The target, a Metanogen output domain-containing protein from a Bacillota bacterium (possibly a single domain of it), has this sequence: MASGLRRFLNSVKENMSCESYNKLIESLGYIDDKASLEKQAQYINDAISLLENTQAKKALINALQSCGTMCISNSIVETAKKLYQEAEDVNAFLQLMNEQQIGGGHLHLRNGRIIVEYHTCYCEIPKQVEKMSPVYCYCSAGWCERLFSSVFNKPVTVNKIDTILNGNDRCVFEVVYENEAME

The starting design, a 70-residue minibinder, has this one: MTAEELFELAEKAVEAMDFEKFKKLAKQLRSEHPDDEEAEAEFEELEGEFAELAKANGKQKEFNIVMQFQ

Predicted complex (target, then binder):
């Protein structure tokens, strides 16, 4: 609970200007780390609304994605690495991940890129408000980034394709792990 | 609760194979003791042990479902 809001605020402080952080605090005030999940979710949603209407929108997206990299536990990353070592290729790796229910259960390759599909919203934060900003979903992109960059031991790019918050029947992300040179 | 008391409860959650309780205790640690890096490291180590115990007891999928989304 509290680590979600604290991670968000720390990420805003670290990835955005002091002016953006100060504007957030001046407009929304401070909130106790022990506040209910509903209050934390409303605060995050209000903060996104405040900051996305500024020149700092790109930095806000980066802050959300950076925050999201801290949302996956180390034990799960280590399990995924072991599954990768056991697999003969990336497709086999994704099937092992699906069998172990890591990453939503619907991982597959499309055009040499990993497709991540969540058929339900697994995050508790969006469930606490009537309408969570779709920009919040960049946190889930951070989760995917941490997972796959750790598994492949190199940077990856995660593209947000569609989300349940935008009215799609599933959240879809695309992971680019092979950029150009044959690996 | 102190970080030590939370850790003792987490050990009991491991003994009971209670993944949701363990997750809640870890969140409580981060909320109540946000600057205690030693306690967080101890919880992370215990989580790794829990993952191995879950695997040994045929409950790896259940562990993964609960623990992958913090």
């Amino acid at each position: 609970m509290a680590s979600g809001l604290r991670r968000f605020l720390n990420s805003v402080k670290e990835n955005m200007s002091c002016e953006s952080y100060n504007k957030l605090i001046e407009s929304l005030g401070y909130i106790d780390d022990k506040a209910s999940l509903e209050k934390q979710a409303q605060y995050i949603n209000d903060a996104i609304s405040l900051l996305e209407n500024t020149q700092a929108k790109k930095a806000l997206i980066n802050a959300l994605q950076s925050c999201g990299t801290m949302c996956i536990s180390n034990s799960i990353v280590e399990t995924a690495k072991k599954l990768y070592q056991e697999a003969e290729d990336v497709n086999a790796f994704l099937q092992l991940m699906n069998e172990q229910q890591i990453g939503g259960g619907h991982l597959h390759l499309r055009n040499g890129r990993i497709i991540v599909e969540y058929h339900t919203c697994y995050c508790e934060i969006p469930k606490q408000v009537e309408k969570m900003s779709p920009v919040y979903c960049y946190c889930s992109a951070g989760w995917c980034e941490r997972l796959f960059s750790s598994v492949f031991n190199k940077p990856v790019t995660v593209n947000k394709i569609d989300t349940i918050l935008n009215g799609n029947d599933r959240c879809v992300f695309e992971v680019v792990y092979e950029n150009e040179a044959m690996e | 609760m102190t970080a030590e008391e939370l850790f003792e409860l987490a050990e009991k959650a491991v003994e009971a194979m209670d993944f949701e309780k363990f997750k809640k205790l870890a969140k409580q640690l981060r909320s109540e003791h946000p600057d205690d890096e030693e306690a967080e490291a101890e919880f992370e180590e215990l989580e790794g042990e829990f993952a191995e115990l879950a695997k040994a007891n045929g409950k790896q999928k259940e562990f993964n479902i609960v623990m992958q989304f913090q």

The binder's fourth helix and tail lie against target I76, Q100 to G103 and the aromatics Y118, Y122 and W143. Its third helix meets target S73, N74, S75 and K82, while its second helix and the following loop approach the target's N-terminus. All structures and binding effects here come from computer prediction, not laboratory measurement. Each step makes substitutions in the working design, the best binder so far.

What does E47->L/Q68->L/F69->V do? Binder E47 hydrogen-bonds to target S73 and S75, Q68 to the target backbone at Q101 and G103, and F69 rests against the target's aromatics. The step is predicted to be severely damaging, leaving no reliable binding pose. Removing both polar side chains and a ring may cost too much, though their shares cannot be separated.

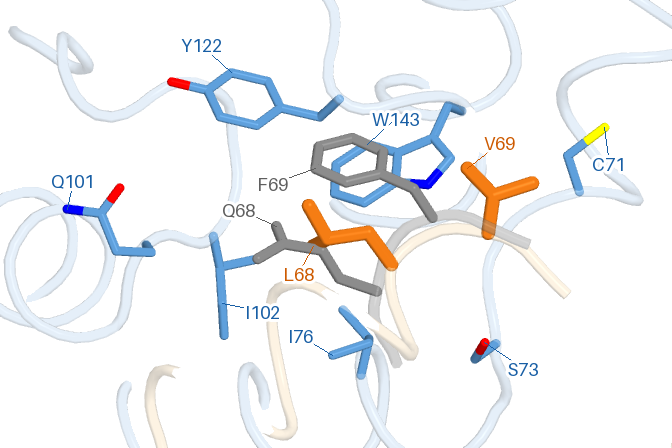
Q68->L/F69->V near target I76, I102, Y122 and W143, with old side chains gray, new ones orange and target residues blue. In every panel, a dashed line is a polar contact in that particular model; the discussion ignores those that don't recur across predictions.

How does F69->H fare alone? The binder's phenylalanine touches target Y118, Y122 and W143. Histidine is predicted to be tolerated, with no real gain, and is not adopted. It loses Y118 but keeps the other rings and hydrogen-bonds to W143, so a polar bond may offset the reduced packing.

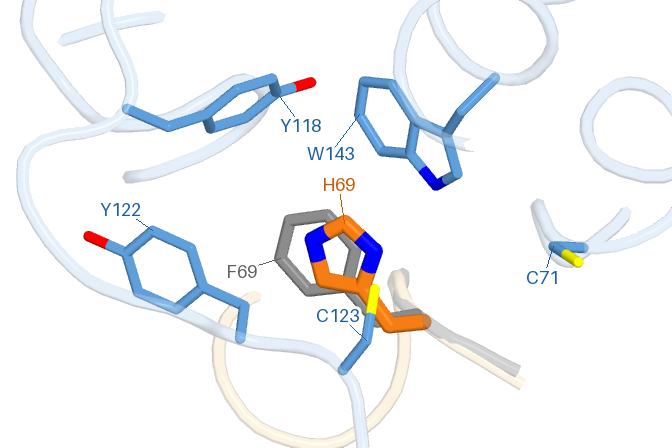
F69->H beside target Y118, Y122 and W143.

What about Q68->Y? Besides its backbone bonds, the binder's glutamine nestles against target I76, I102 and W143. Tyrosine is predicted to be severely damaging, and the model cannot place the binder with confidence. A rigid ring probably neither fits this space nor reproduces the amide's hydrogen bonds.

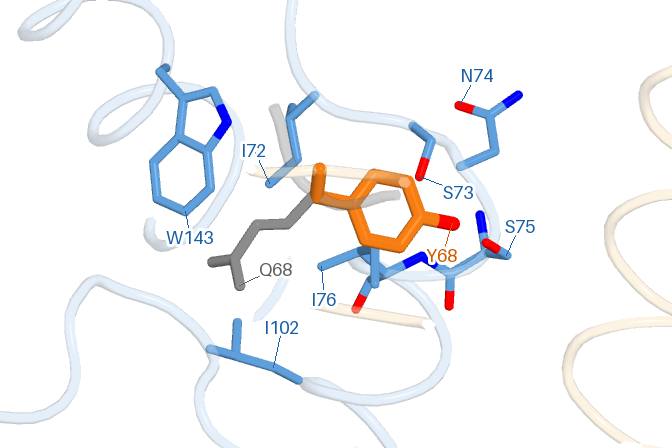
Q68->Y laid onto the earlier pose, near target I76, I102 and W143.

What follows from E52->L/F69->A? Binder E52 forms a salt bridge with target K82, and F69 lies on the aromatic patch. The pair is predicted to be damaging. L52 only grazes target K82, and A69 only grazes Y122. Leucine has no charge and alanine little surface, so either loss could be responsible.

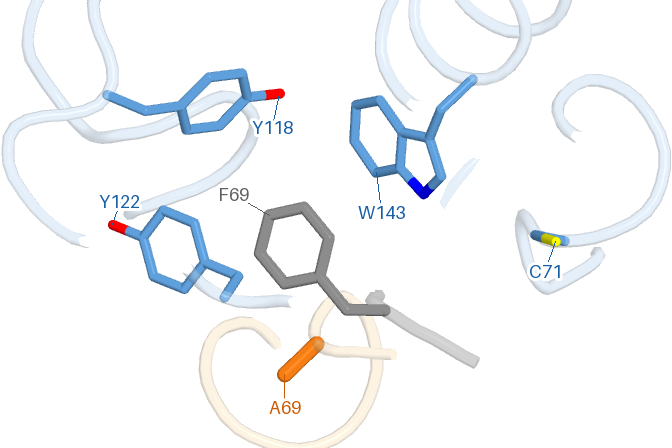
F69->A beside target Y118, Y122 and W143.

How does the binder take E47->T/K61->R? E47 bonds to target S73 and S75, while K61 in the fourth helix leans on target Q100. The prediction is that this is damaging. T47 hardly reaches target S75, and R61 shifts to Q101. Threonine is probably too short to replace glutamate, although arginine may contribute.

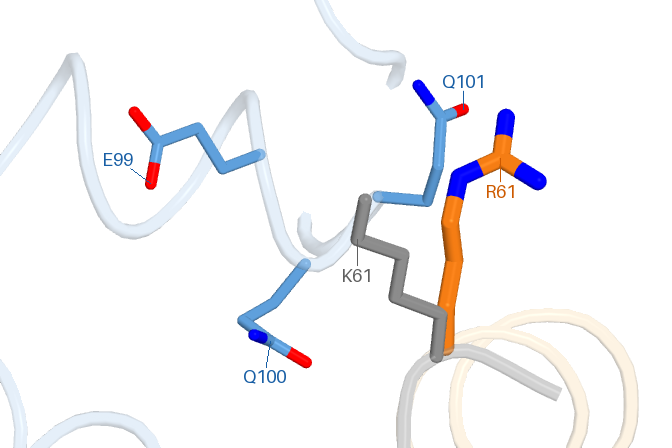
K61->R near target E99, Q100 and Q101.

What happens with P34->S/E44->K/Q70->M? Binder P34 touches target R6, E44 hydrogen-bonds to N74, and Q70 lies along C71 and S73. The set is predicted to be tolerated but neutral, and the working design stands. S34 loses touch with the target, K44 rests on target N74, and the new methionine keeps the glutamine's contacts. That includes a bond between backbones with target C71, which needs no particular side chain.

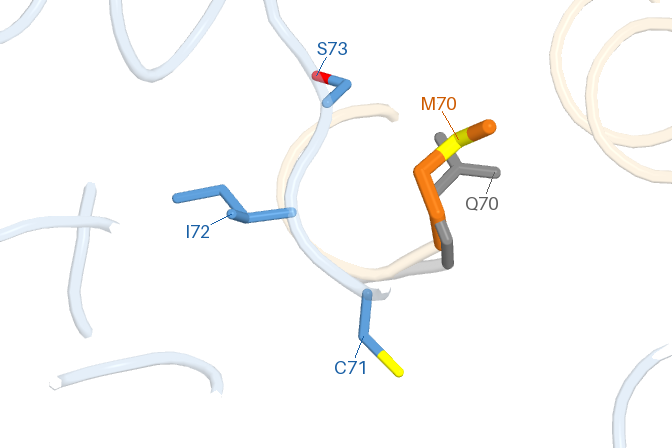
Q70->M beside target C71, I72 and S73.

What is the effect of N64->Q? Binder N64 sits against target I76 and I102 and hydrogen-bonds to the Q100 backbone. Glutamine is predicted to be severely damaging, with no dependable pose. The amide chemistry is unchanged, which suggests that an extra methylene crowds the site or misplaces the bond.

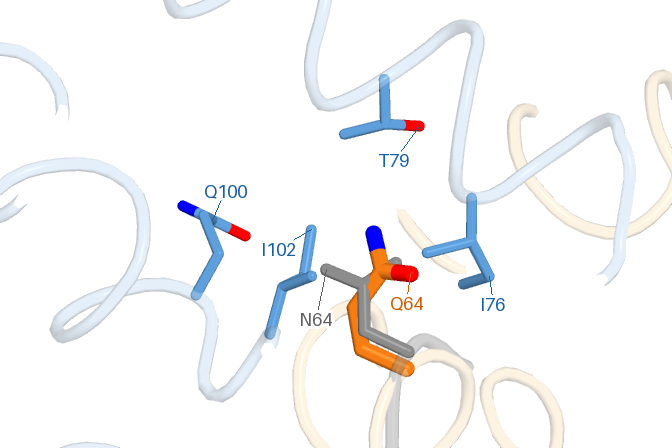
N64->Q among target I76, T79, Q100 and I102.

Where does E32->D/P34->S/K61->M lead? Binder E32 brushes target K34, P34 touches R6, and K61 touches Q100. The combination is predicted to be damaging. D32 has no lasting contact, S34 just reaches target M1, and M61 moves to Q101, while binder Q60 also leaves target Q100. Arginine at 61 made the same move, so lysine may suit this spot better, but neither replacement is isolated.

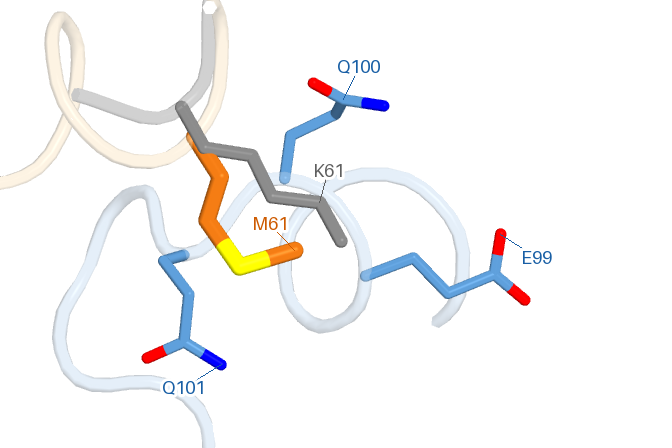
K61->M near target E99, Q100 and Q101.

What comes of E47->G? The binder's glutamate bonds to target S73 and S75 and lies against the latter. Glycine is predicted to be damaging. It makes no persistent contact, and new packing elsewhere on target M1 and A2 does not compensate. The lost hydrogen bonds are the likely cause, and glycine may also loosen the helix.

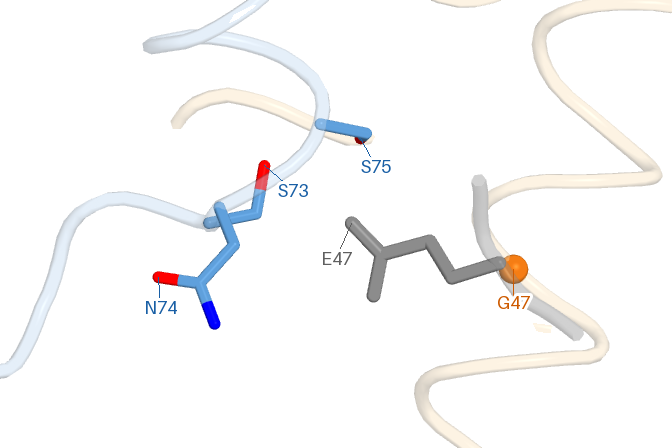
E47->G beside target S73, N74 and S75.

And next door, G48->F? This glycine in the binder's third helix scarcely meets target S75. Phenylalanine is predicted to be clearly advantageous and enters the working design. Its ring covers target N74, S75 and E78, and binder N64 gains a hydrogen bond to Q100, though F63 leaves S75. The ring probably fills vacant space, showing that polar residues can also offer a packing surface.

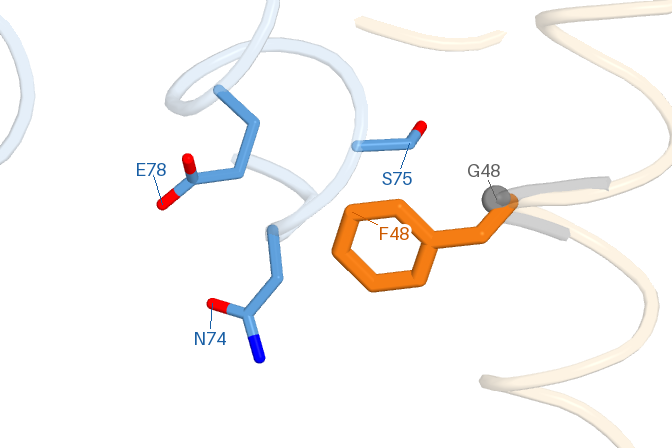
G48->F against target N74, S75 and E78.

What does E44->L/M67->V bring? Binder E44 bonds to and rests on target N74, while M67 now only skims S73 and I76. Together they are predicted to be severely damaging. L44 nearly loses target N74, binder F48 leaves it too, and E47 loses its bond to S73, although V67's backbone bonds there. Lysine at 44 was tolerated in an earlier combination, so the negative charge seems dispensable. Leucine's lack of polarity or valine's poor fit in a helix may matter more.

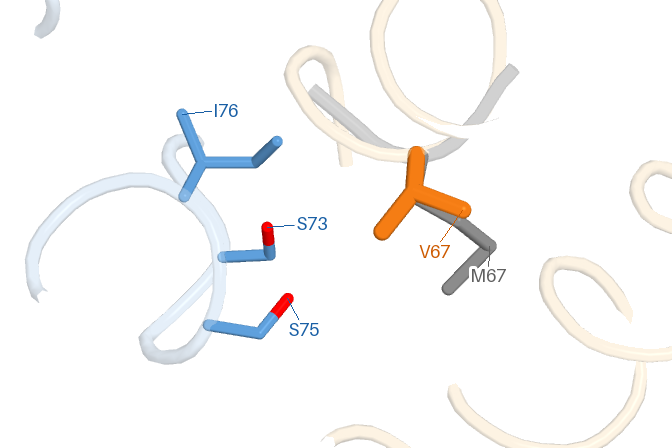
M67->V near target S73, S75 and I76.

How about A26->K/R30->W, in the second helix? Binder A26 makes no regular contact, and R30 touches target M1 and A2 while lying near the likewise positive R7. This pair is predicted to be clearly advantageous and is carried forward. W30 rests on target M1, K26 grazes S73, and binder F63 regains S75. Relief of charge repulsion plausibly helps, but neither substitution is tested alone.

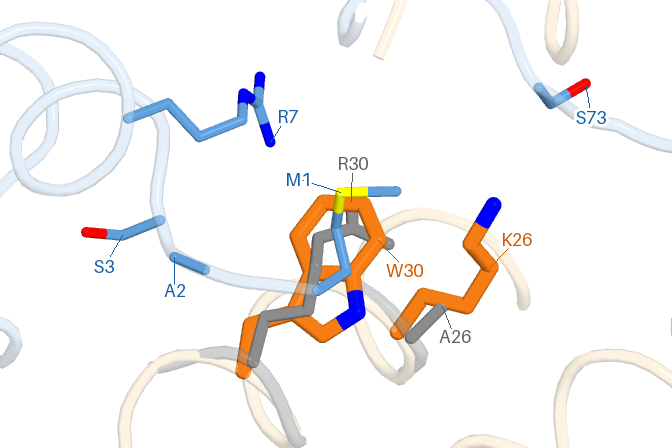
A26->K/R30->W near target M1, A2, R7 and S73.

What results from Q60->N/F63->H? Binder Q60 touches target Q100, and F63 covers S75 and I76. The step is predicted to be damaging. N60 hydrogen-bonds to target Q100 and binder K27 gains a salt bridge with E124, but H63 barely reaches I76, and binder M67 loses that residue. The new polar contacts apparently fail to repay the lost hydrophobic packing.

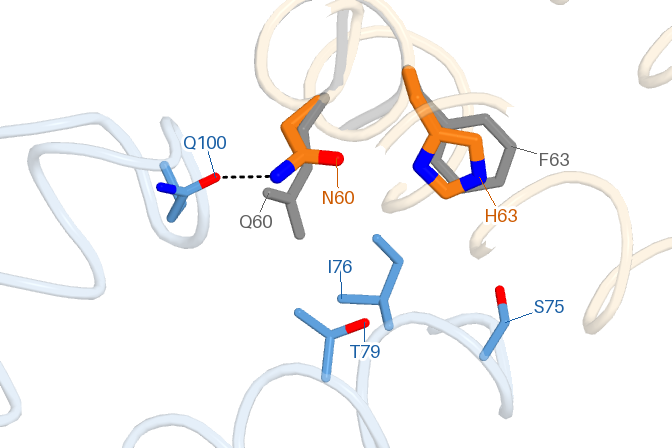
Q60->N/F63->H near target S75, I76 and Q100.

What of F63->S/M67->I? Both binder residues lie against target I76, with F63 also on S75 and M67's backbone bonded to S73. The prediction is severely damaging, and no trustworthy pose emerges. Serine removes a large nonpolar surface, and isoleucine, like valine, branches close to the backbone. Either could disturb the packing around target I76.

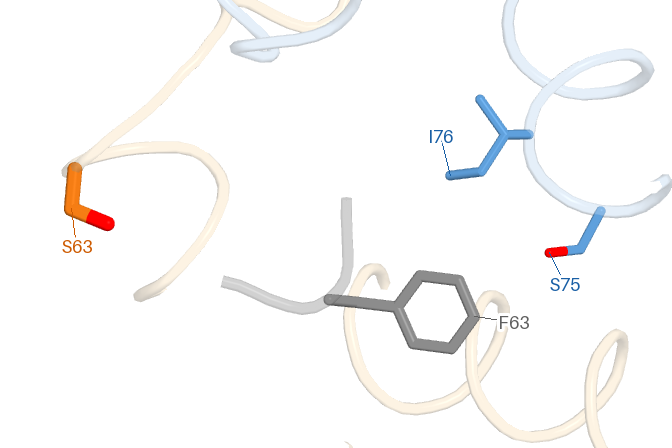
F63->S laid onto the earlier pose, beside target S75 and I76.

What does a charge reversal, E47->K, do? The binder's glutamate bridges target S73 and S75. Lysine is predicted to be damaging. It keeps a bond to S73 but loses S75, and binder E44, F63 and M67 all shed packing. As with threonine and glycine, what seems to be missing is a group that can engage both serines.

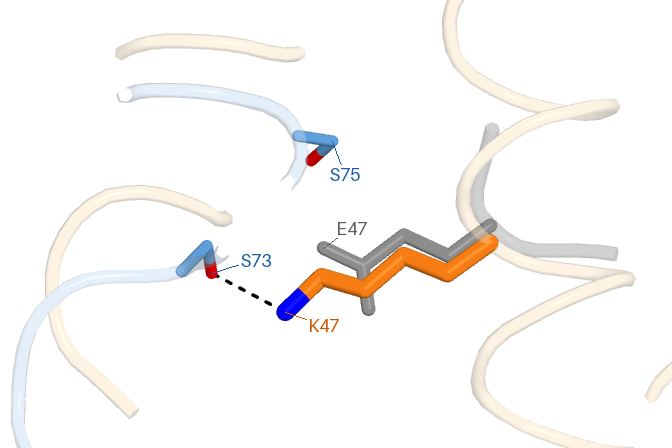
E47->K beside target S73 and S75.

How does Q68->D compare? Binder Q68 touches target I76 and W143 and bonds to the backbone of Q101 and G103. Aspartate is predicted to be severely damaging. It keeps G103 and W143 and touches I102, but loses Q101 and I76. Being shorter, charged and unable to donate a hydrogen bond, it probably suits this enclosed spot poorly.

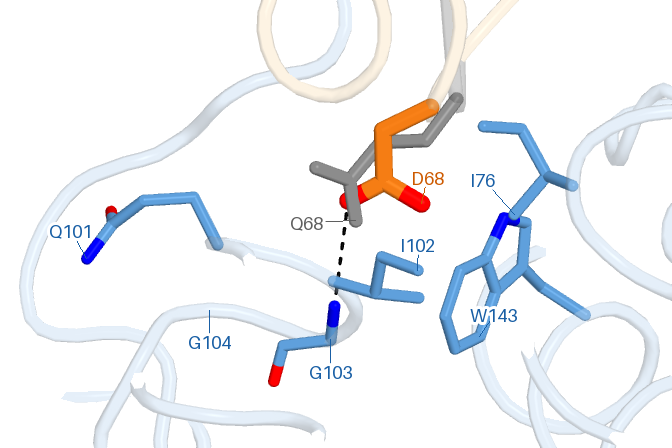
Q68->D among target I76, Q101, G103 and W143.

What happens with E40->D/A51->L/F69->H? Binder E40 touches target M1 and bonds to its backbone, A51 has no stable contact, and F69 lies on the aromatic patch. The set is predicted to be clearly advantageous and is kept. D40 retains the backbone bond, L51 lightly touches target S75 and T79, and H69 again bonds to W143. Binder D35 gains a backbone bond with target M1, while E52 loses its bridge to K82. Histidine alone was neutral earlier, so the other substitutions may contribute, but the contacts do not settle this.

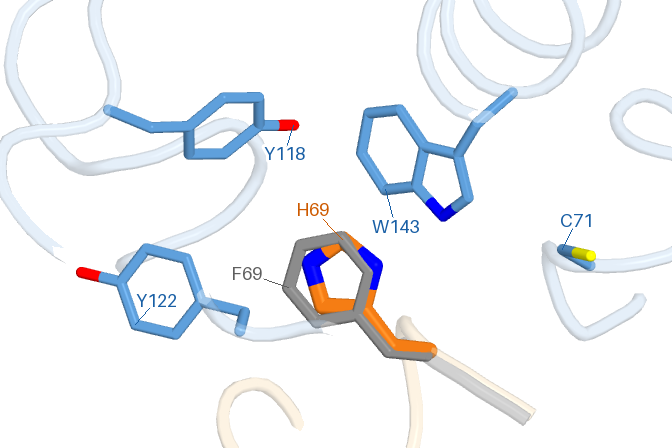
F69->H near target C71, Y118, Y122 and W143.

The best design overall carries A26->K/R30->W/E40->D/G48->F/A51->L/F69->H. It is predicted to be far better than the start, with a confidently modelled interface, and its sequence is: MTAEELFELAEKAVEAMDFEKFKKLKKQLWSEHPDDEEADAEFEELEFEFLELAKANGKQKEFNIVMQHQ

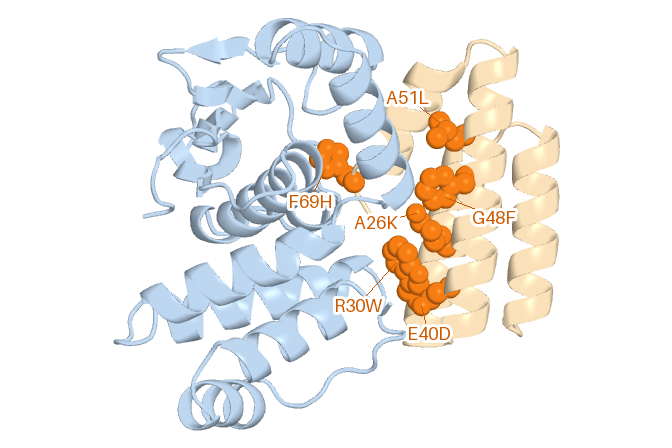
The final complex, with the target pale blue, the binder pale orange and the side chains changed from the start as orange spheres.

For this target, the predictions favor a closely fitted fourth helix, with asparagine at binder position 64 and glutamine at 68, whose amides reach the backbone of target Q100 to G103. They favor glutamate at binder 47 for target S73 and S75, and phenylalanine at 48 to cover N74, S75 and E78. Evidence from combined substitutions also supports phenylalanine at binder 63 and methionine at 67 against target I76, and tryptophan in place of arginine at 30 near the target's N-terminus. Binder position 69 appears to need a ring, phenylalanine or histidine, against target Y122 and W143, whereas 70 seems more permissive and the salt bridge to target K82 looks expendable.

The predictions argue against changing the length or chemistry of the amides at binder 64 and 68, and against shortening or reversing the charge at 47. Less certainly, they disfavor polar residues at 63, valine or isoleucine at 67, and small side chains at 69.